# Designing a minibinder against an alkaline phosphatase family protein from Mucilaginibacter

Target sequence: MFPPNRITFTVIAVVLCLFIRCSKETKTPVTKAAAATSATDKKTSSTSITKPVTTTKSTDTVATVPATNLSKGLCCKTENVIIIVMDGPRYSETWGDYTRQNIPGQFDIYHYGVLLSNFHNMGTTNTDSGHDAICTGNYENLENTGQALPQYPSIFQEFLKATGKPAEKAWVVASKDKLQILGDCQQAGWTGQYQPRTDCGISGIFSGYRADDTTFAHAKNVINTYHPNLMLINFKDPDTYGHSNLWSNYIKAIQTTDGYIKAIYDMIQADPVYKDKTTLIITNDHGRHVDNVADGFVSHGDGCDGCRHIEFLAVGPDFKKGIGLVTPYEQIDISQTVAKLLNFKMDYGKGKLMTDIFN

Starting minibinder sequence: MTEEERKQLLRELFEIALEETEKDPDDEDVYDKVEPRAKELFKSKGLDYEESKDYLMSGAAYEFLLELAYEHDKK

Modelled complex:
Amino acid sequence: MFPPNRITFTVIAVVLCLFIRCSKETKTPVTKAAAATSATDKKTSSTSITKPVTTTKSTDTVATVPATNLSKGLCCKTENVIIIVMDGPRYSETWGDYTRQNIPGQFDIYHYGVLLSNFHNMGTTNTDSGHDAICTGNYENLENTGQALPQYPSIFQEFLKATGKPAEKAWVVASKDKLQILGDCQQAGWTGQYQPRTDCGISGIFSGYRADDTTFAHAKNVINTYHPNLMLINFKDPDTYGHSNLWSNYIKAIQTTDGYIKAIYDMIQADPVYKDKTTLIITNDHGRHVDNVADGFVSHGDGCDGCRHIEFLAVGPDFKKGIGLVTPYEQIDISQTVAKLLNFKMDYGKGKLMTDIFN
Amino acid sequence: MTEEERKQLLRELFEIALEETEKDPDDEDVYDKVEPRAKELFKSKGLDYEESKDYLMSGAAYEFLLELAYEHDKK
Repeated sequence: MFPPNRITFTVIAVVLCLFIRCSKETKTPVTKAAAATSATDKKTSSTSITKPVTTTKSTDTVATVPATNLSKGLCCKTENVIIIVMDGPRYSETWGDYTRQNIPGQFDIYHYGVLLSNFHNMGTTNTDSGHDAICTGNYENLENTGQALPQYPSIFQEFLKATGKPAEKAWVVASKDKLQILGDCQQAGWTGQYQPRTDCGISGIFSGYRADDTTFAHAKNVINTYHPNLMLINFKDPDTYGHSNLWSNYIKAIQTTDGYIKAIYDMIQADPVYKDKTTLIITNDHGRHVDNVADGFVSHGDGCDGCRHIEFLAVGPDFKKGIGLVTPYEQIDISQTVAKLLNFKMDYGKGKLMTDIFN
Repeated sequence: MTEEERKQLLRELFEIALEETEKDPDDEDVYDKVEPRAKELFKSKGLDYEESKDYLMSGAAYEFLLELAYEHDKK
């Protein structure tokens, strides 16, 4: 898709600004700066000071962990998996920023978990396709408005079938209403079967997106009320503010989402039902264009490394702690790893087990 | 609101913004001309502007606006 011309670029920015402003006085500086200067330099100076961090990570963490633990066939201590998806930040503003200034909460969590610094979405880099890859272990090119179901059963459906547990033990809680599609699939024998509970957008699919602070409150309520064994949470704001060409708001959204992640981690650690038996995974569905590709951080959807390089941080009783690994894993590998943790199979998933993150 | 209603509303907002932008493409205050018209559009449809605008804020909305821009630019 070709980028819009100057006039229609301005038109898109103005329309999007109608939705971002909640107050009366900010309409002029943000919108016009975004429209007039957005193609310019602030994105290139977007704190892409990632180079110095790379060398430090690869050397410090490897020496302490015995390599043999997984060969013992150990049963997993994990009884619950919570996956938090940050929608659409780039690696360069998260783990690629060696100062950790935008993700202090995740950096605290990292001391107790494992980071994969070489982790990629190798499929279509949009919201529906990325979440589908996480949940089914398949790279599909899904229509990105919630009108197409995944082809294959998700980790939720596979978990509920394998365990016979009630639907309220598996949840999708999302700011984006279209992610209700993660509750079902088109596969014969699975369509309409073994569905998780969903709380997506304002009131379900096609109802519109919900504010992330409301999604955060709903996620906490679901956790406290149902104690799910398997849950995915989506927060939309890094993607929303990226698309709005509002760099400072995009950075703030990453920081705010990081705060929600830390709060959920602390909640897990304080809950005797979850403590010491819950895996928390933090990842994203896609990144955004690198600064010199298309409209840079504003959008995504291609195969550039900015779109493909995503985060993976895992904390839980079965994982190495305080270590970063450079092993090349992919977004579809998440579902296979969840399946091992919760002792079920992905009948159609294509991913591989992330063996070296385990103790 | 249905996906068809959302798309129609986005199309109408796109046209309003296009009209105002084309009057003076260098106008730094074009938002100030679009916003009152957007409020009137929402009112004409029986929608509360402030509560309704979050329904439109989605990744699907941005993709649809790009399609409208592409169709316009082909002309």

Every structure and binding outcome described here is a computational prediction, not a measurement.

## Asp48→Asn and Glu51→Phe

The first mutant edits binder Asp48, in a loop, and Glu51, in helix 3. Neither has assignable contacts, because the starting design, the initial reference, cannot be placed reliably on the target. The mutant wins on predicted affinity and becomes the reference.

Asn48 hydrogen-bonds to target Ser117 and pairs backbone to backbone with Gly324. Phe51 lies against target Trp95, Tyr98, Arg100, Tyr110 and Leu115, and its backbone hydrogen-bonds to Tyr110. This largely aromatic patch plausibly suits a ring better than a carboxylate, although the two edits are not tested separately.

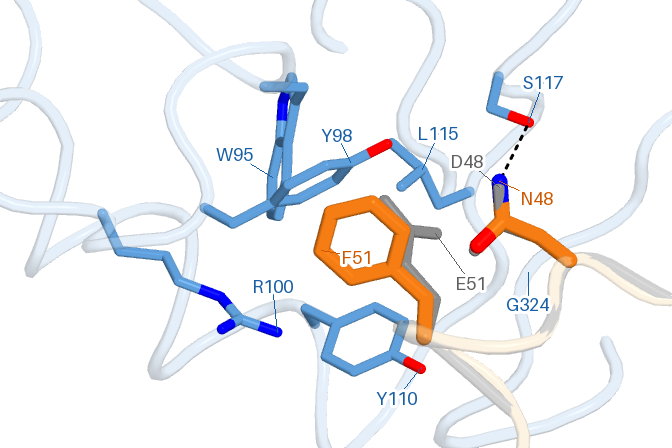
Glu51→Phe and Asp48→Asn near target Trp95, Tyr110, Leu115 and Ser117, with the old binder laid onto the new pose, old side chains in gray, new ones in orange and target residues in blue. The close-ups each come from a single predicted structure, whose polar contacts are dashed; the text goes by what most predictions agree on, which may be fewer bonds.

## Asn48→Asp and Glu50→Asp

Binder Asn48, bonded to target Ser117 and Gly324, reverts to aspartate, while Glu50, which rests on target Tyr98, is shortened. The mutant is predicted to bind more strongly than the reference, and both edits are carried forward.

Asp48 keeps the hydrogen bonds and adds contact with target Val326, whereas Asp50 only grazes Tyr98. Binder Phe51 trades target Tyr98 for Ser117. Either edit could be responsible, but the earlier gain evidently does not require asparagine at position 48.

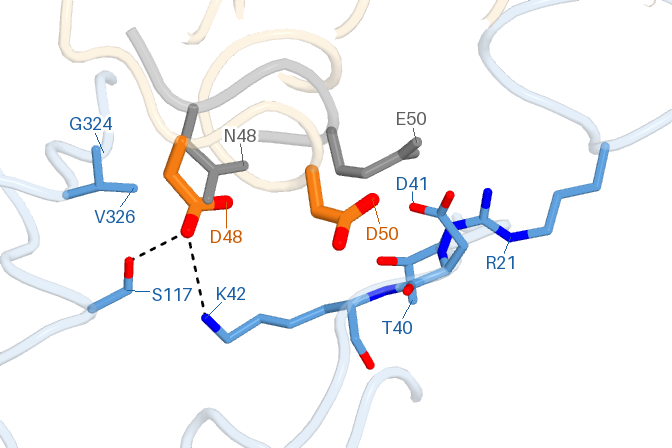
Asn48→Asp and Glu50→Asp, with target residues including Ser117, Gly324 and Val326.

## Asp32→Ser and Phe51→Arg

Binder Asp32, in helix 2, has no persistent target contact, while Phe51 occupies the patch around target Trp95 and Tyr110. The mutant's predicted affinity comes out far behind that of the reference.

No reliable binding pose emerges. Placing a positive charge among hydrophobic residues and beside target Arg100 is the likelier cause, though Asp32→Ser may contribute.

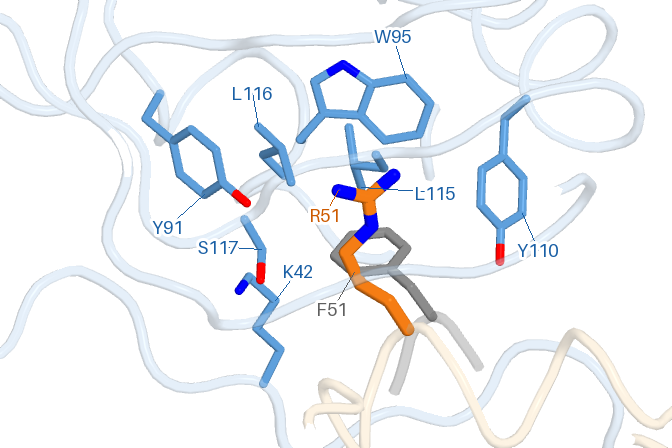
Phe51→Arg near target Trp95, Tyr110 and Leu115, with the mutant laid onto the earlier design's pose.

## Val34→Tyr

Binder Val34, in helix 2, touches Val14 in the target's hydrophobic N-terminal helix. Against the reference, the tyrosine mutant wins on predicted affinity by a wide margin and takes its place.

Tyr34 spans target Val14 and Val15, and the interface shifts. Binder Tyr31, Glu35 and Ala38 leave target Leu18, while Ala17 gains target Val14, Tyr55 gains target Ile323, and Phe51 forms a backbone hydrogen bond with target Gly324. The larger ring probably covers more nonpolar surface and seats the whole binder better.

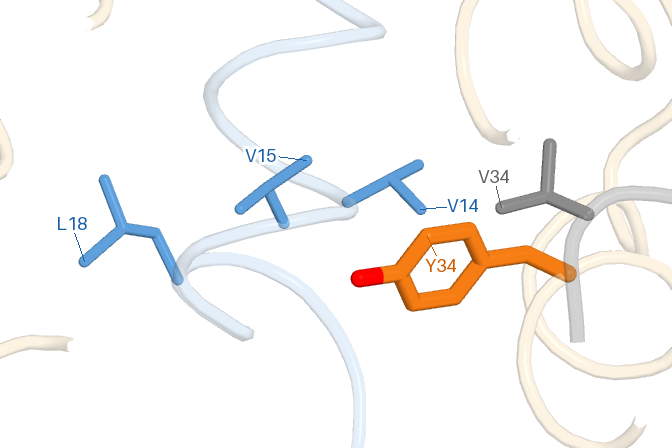
Val34→Tyr beside target Val14, Val15 and Leu18.

## Tyr49→Trp and Asp54→Leu

Both edits fall in binder helix 3, where Tyr49 brushes target Cys17 and Asp54 makes no lasting target contact. The mutant is expected to bind far less strongly than the reference.

Trp49 has no stable partner, and Leu54 only skims target Tyr110, His111 and Gly322. A new salt bridge between binder Asp32 and target Arg21 does not compensate. The added hydrophobic bulk finds little to cover, but this mutant alone cannot apportion the loss.

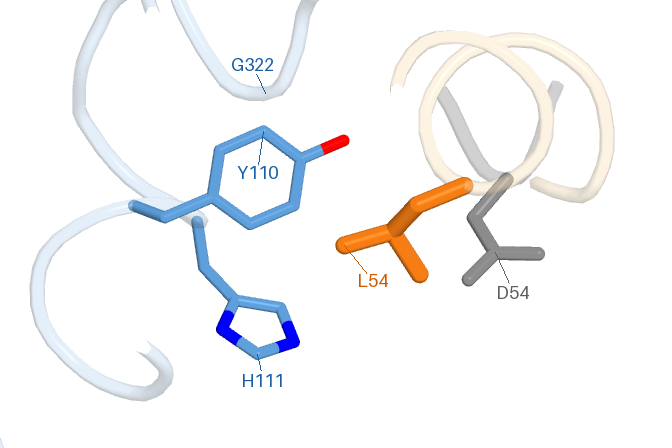
Asp54→Leu with target Tyr110, His111 and Gly322.

## Ser52→Ile

Binder Ser52, in helix 3, hydrogen-bonds to the backbone of target Gly324. With isoleucine in its place, computed affinity comes out far behind the reference.

The model no longer settles on a pose. Isoleucine has no hydroxyl to offer, and its branched side chain probably crowds the close approach to the target strand.

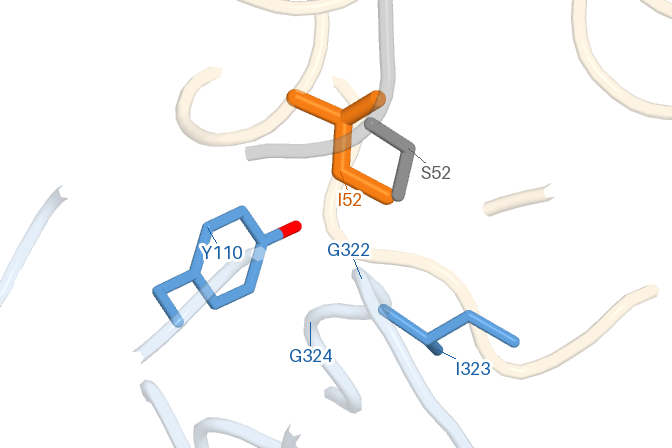
Ser52→Ile near target Tyr110, Gly322, Ile323 and Gly324.

## Asp54→Leu and Tyr70→Glu

Binder Asp54 has no steady partner on the target, whereas Tyr70, in helix 4, rests on target Met1 and Phe2. This mutant loses heavily to the reference on predicted affinity.

Its placement is too uncertain to assign contacts. Removing the ring could matter, but Asp54→Leu is shared with an earlier large loss, so Tyr70→Glu cannot be blamed on this evidence.

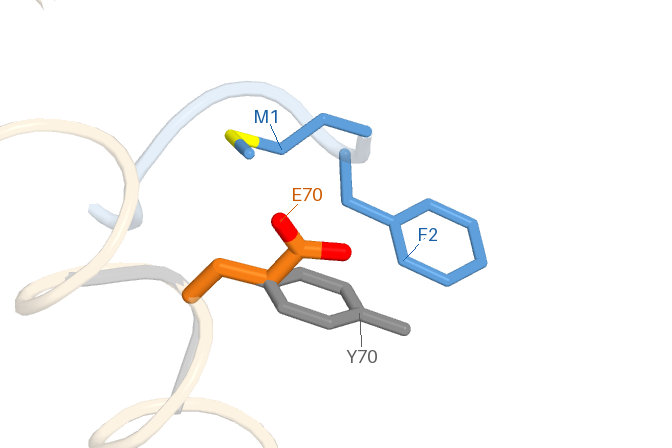
Tyr70→Glu near target Met1 and Phe2, with the mutant laid onto the earlier design's pose.

## Asp73→Glu

Near the end of helix 4, binder Asp73 hydrogen-bonds to target Asn5, including its backbone, and to Thr8. The glutamate mutant is modelled as binding about as strongly as the reference, which is retained.

Glu73 keeps the bonds to the Asn5 backbone and Thr8 and also touches target Pro4. The site appears to accept a carboxylate at either length.

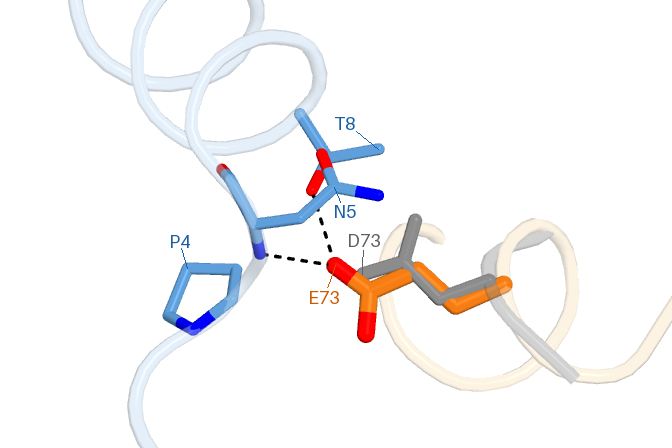
Asp73→Glu with target Pro4, Asn5 and Thr8, the old binder laid onto the new pose.

## Asp50→Ala

In the current reference, binder Asp50 makes no consistent contact with the target. The alanine mutant comes out about even in predicted affinity and is not adopted.

Ala50 lightly touches target Glu25, which also gains a salt bridge from binder Lys39. Position 50 seems peripheral, and its charge dispensable.

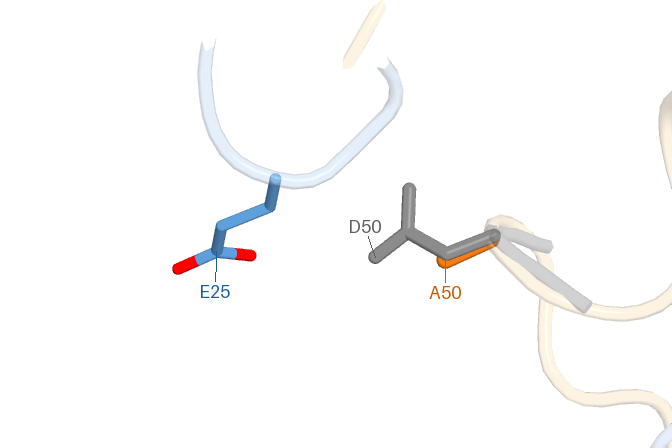
Asp50→Ala with target Glu25.

## Tyr34→Val and Asp54→Leu

Binder Tyr34, which covers target Val14 and Val15, returns to valine, and Asp54, without a regular target contact, becomes leucine. On predicted affinity the mutant loses badly to the reference.

Val34 touches target Val14 and Leu18, and Leu54 grazes target Phe19. Binder Phe51 loses its backbone bond to target Gly324, Tyr55 leaves target Ile323, and Met57 leaves target Val15. This undoes much of the rearrangement that accompanied Tyr34, although both edits may contribute to the loss.

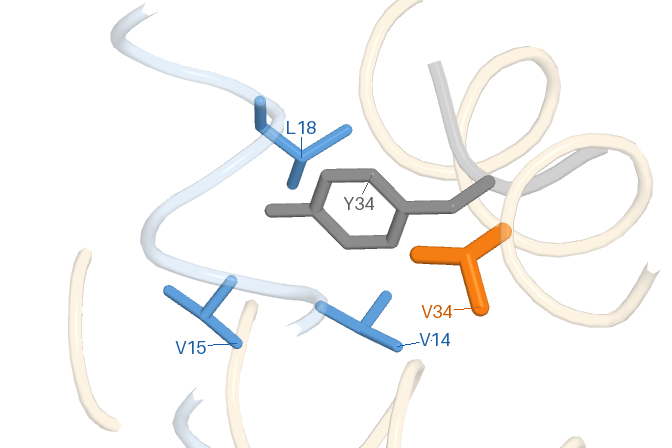
Tyr34→Val beside target Val14, Val15 and Leu18.

## Asp54→Leu and Asp73→Glu

Here the edit at binder Asp54, which has no lasting target partner, accompanies lengthening of Asp73, which bonds to target Asn5 and Thr8. Predicted binding is far weaker than for the reference.

No dependable pose is found. Since Asp73→Glu is about neutral alone, suspicion falls on Leu54.

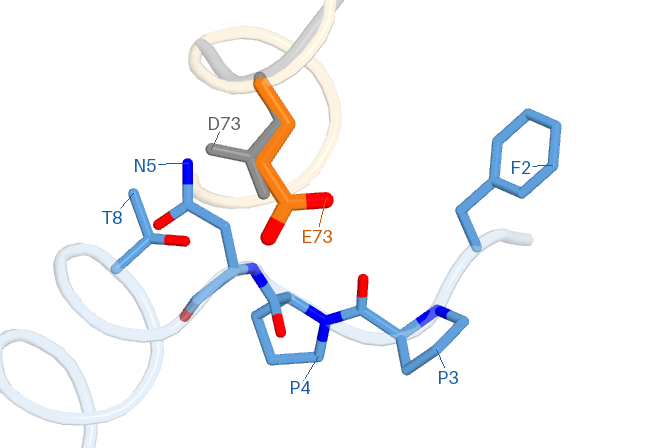
Asp73→Glu near target Pro4, Asn5 and Thr8, with the mutant laid onto the earlier design's pose.

## Asp54→Leu

Binder Asp54, with no steady target contact, is now edited alone. The mutant's expected affinity comes out far behind that of the reference.

Leu54 also lacks a stable partner, and the backbone bond between binder Phe51 and target Gly324 disappears. This edit is therefore sufficient for a large loss, and could account for those of the double mutants containing it. Direct contacts do not explain why; aspartate may help to maintain the local shape of helix 3.

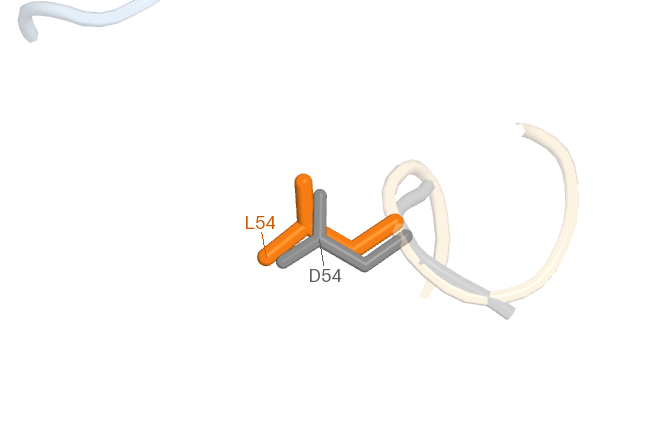
Asp54→Leu, with the old binder laid onto the new pose and no target residue close enough to draw.

## Lys53→Arg

Binder Lys53, also in helix 3, makes only glancing contact with target Cys22. The arginine mutant loses to the reference on computed affinity, and the gap is large.

The binder has no well-defined pose, despite the conserved charge. The bulkier guanidinium group may fit poorly, but so slight an original contact offers little explanation.

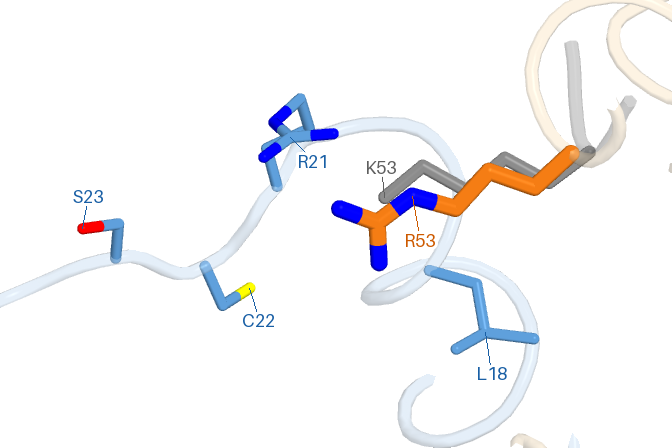
Lys53→Arg near target Leu18, Arg21, Cys22 and Ser23.

## Phe51→Asn

Binder Phe51 lies against target Trp95, Arg100, Tyr110, Leu115 and Ser117, with backbone hydrogen bonds to Tyr110 and Gly324. The asparagine mutant is predicted to bind much less strongly than the reference.

Asn51 preserves both backbone bonds, still touches target Tyr110 and Leu115, and adds a hydrogen bond to Arg100, but no longer reaches Trp95 or Ser117. The added polar bond apparently cannot replace the surface buried by the ring.

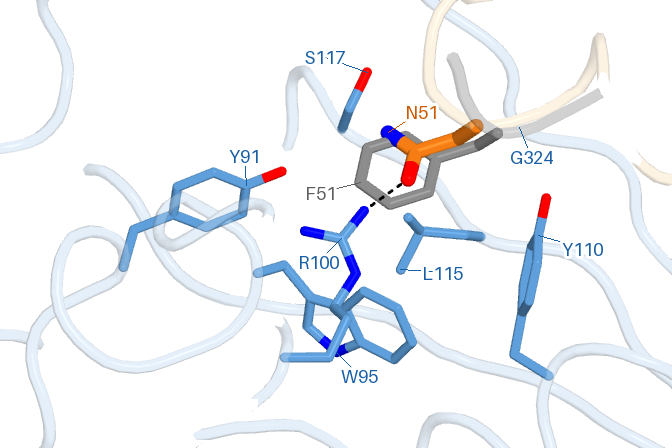
Phe51→Asn among target Trp95, Arg100, Tyr110, Leu115 and Ser117.

## Phe51→Thr

The same binder ring, seated among target Trp95, Tyr110 and Leu115, is next replaced by threonine. Set against the reference, predicted affinity comes out far behind.

The mutant has no credible pose. Threonine is probably too short to fill the patch; together with the asparagine and arginine results, this points to a need for a large nonpolar side chain.

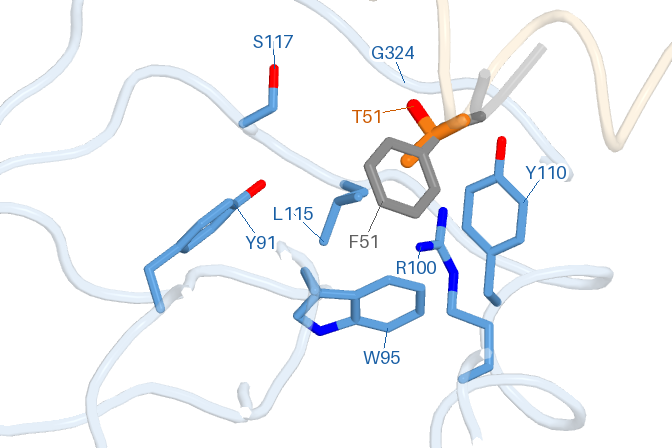
Phe51→Thr among target Trp95, Arg100, Tyr110 and Leu115.

## Asp50→Ala and Tyr70→Glu

Binder Asp50 has no persistent target contact, and Tyr70 sits against target Met1 and Phe2. The double mutant roughly ties on predicted affinity, leaving the reference unchanged.

Ala50 brushes target Tyr98, Glu70 retains only faint contact with Met1 and Phe2, and binder Asp32 gains a salt bridge to target Arg21. As Asp50→Ala is about neutral alone, the ring at position 70 appears to contribute little.

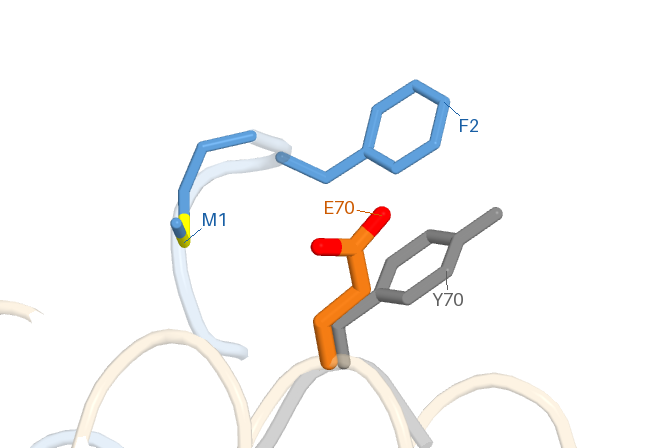
Tyr70→Glu with target Met1 and Phe2.

## Leu18→Asn

Binder Leu18, in helix 1, is in contact with target Val11. The asparagine mutant is expected to bind far more weakly than the reference.

Asn18 still touches target Val11, but neighbouring binder Ala17 no longer does. A polar amide is probably a poor partner for valine and may loosen the packing between the helices.

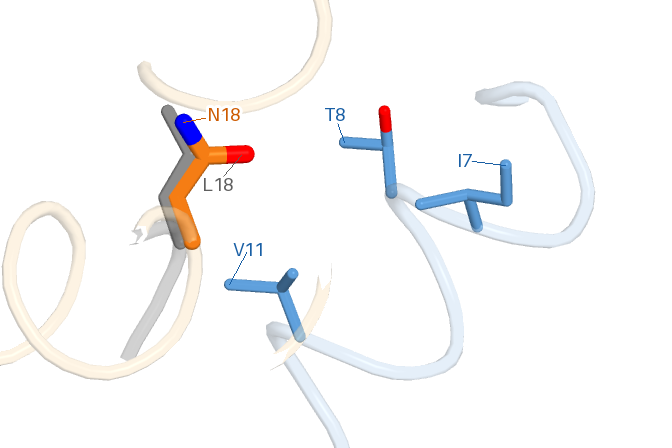
Leu18→Asn near target Ile7, Thr8 and Val11.

## The final design

The best design is the reference established by Val34→Tyr, which also differs from the start by Glu50→Asp and Glu51→Phe. It has a confidently modelled interface and far better predicted binding than the starting design.

Final sequence: MTEEERKQLLRELFEIALEETEKDPDDEDVYDKYEPRAKELFKSKGLDYDFSKDYLMSGAAYEFLLELAYEHDKK

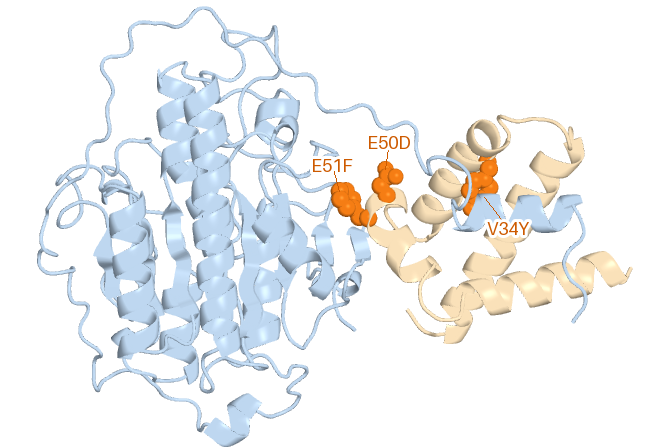
The final complex, with the target in pale blue, the binder in pale orange and side chains that differ from the start as orange spheres.

## What the target wants from a binder

The predictions favor a binder that engages two regions together. On the patch formed by target Trp95, Arg100, Tyr110 and Leu115, they favor a large nonpolar ring, phenylalanine, at binder position 51. Beside it, binder Asp48 and the small Ser52 supply hydrogen bonds to target Ser117 and Gly324.

Along the target's N-terminal helix, the preference is for hydrophobic cover: tyrosine at binder position 34 over target Val14 and Val15, and leucine at position 18 against Val11. Binder Met57, Tyr62, Leu65 and Leu66 extend this surface around target Ile12 and Leu16, although their importance is untested. At the margins, binder position 73 accepts either acidic residue, position 50 tolerates alanine, and position 70 appears to tolerate glutamate.

The predictions argue against small or polar residues at binder position 51, isoleucine at 52, asparagine at 18 and a return to valine at 34. They also favor keeping Lys53 and Asp54 over arginine and leucine, respectively: a residue that scarcely touches the target is not necessarily free to change.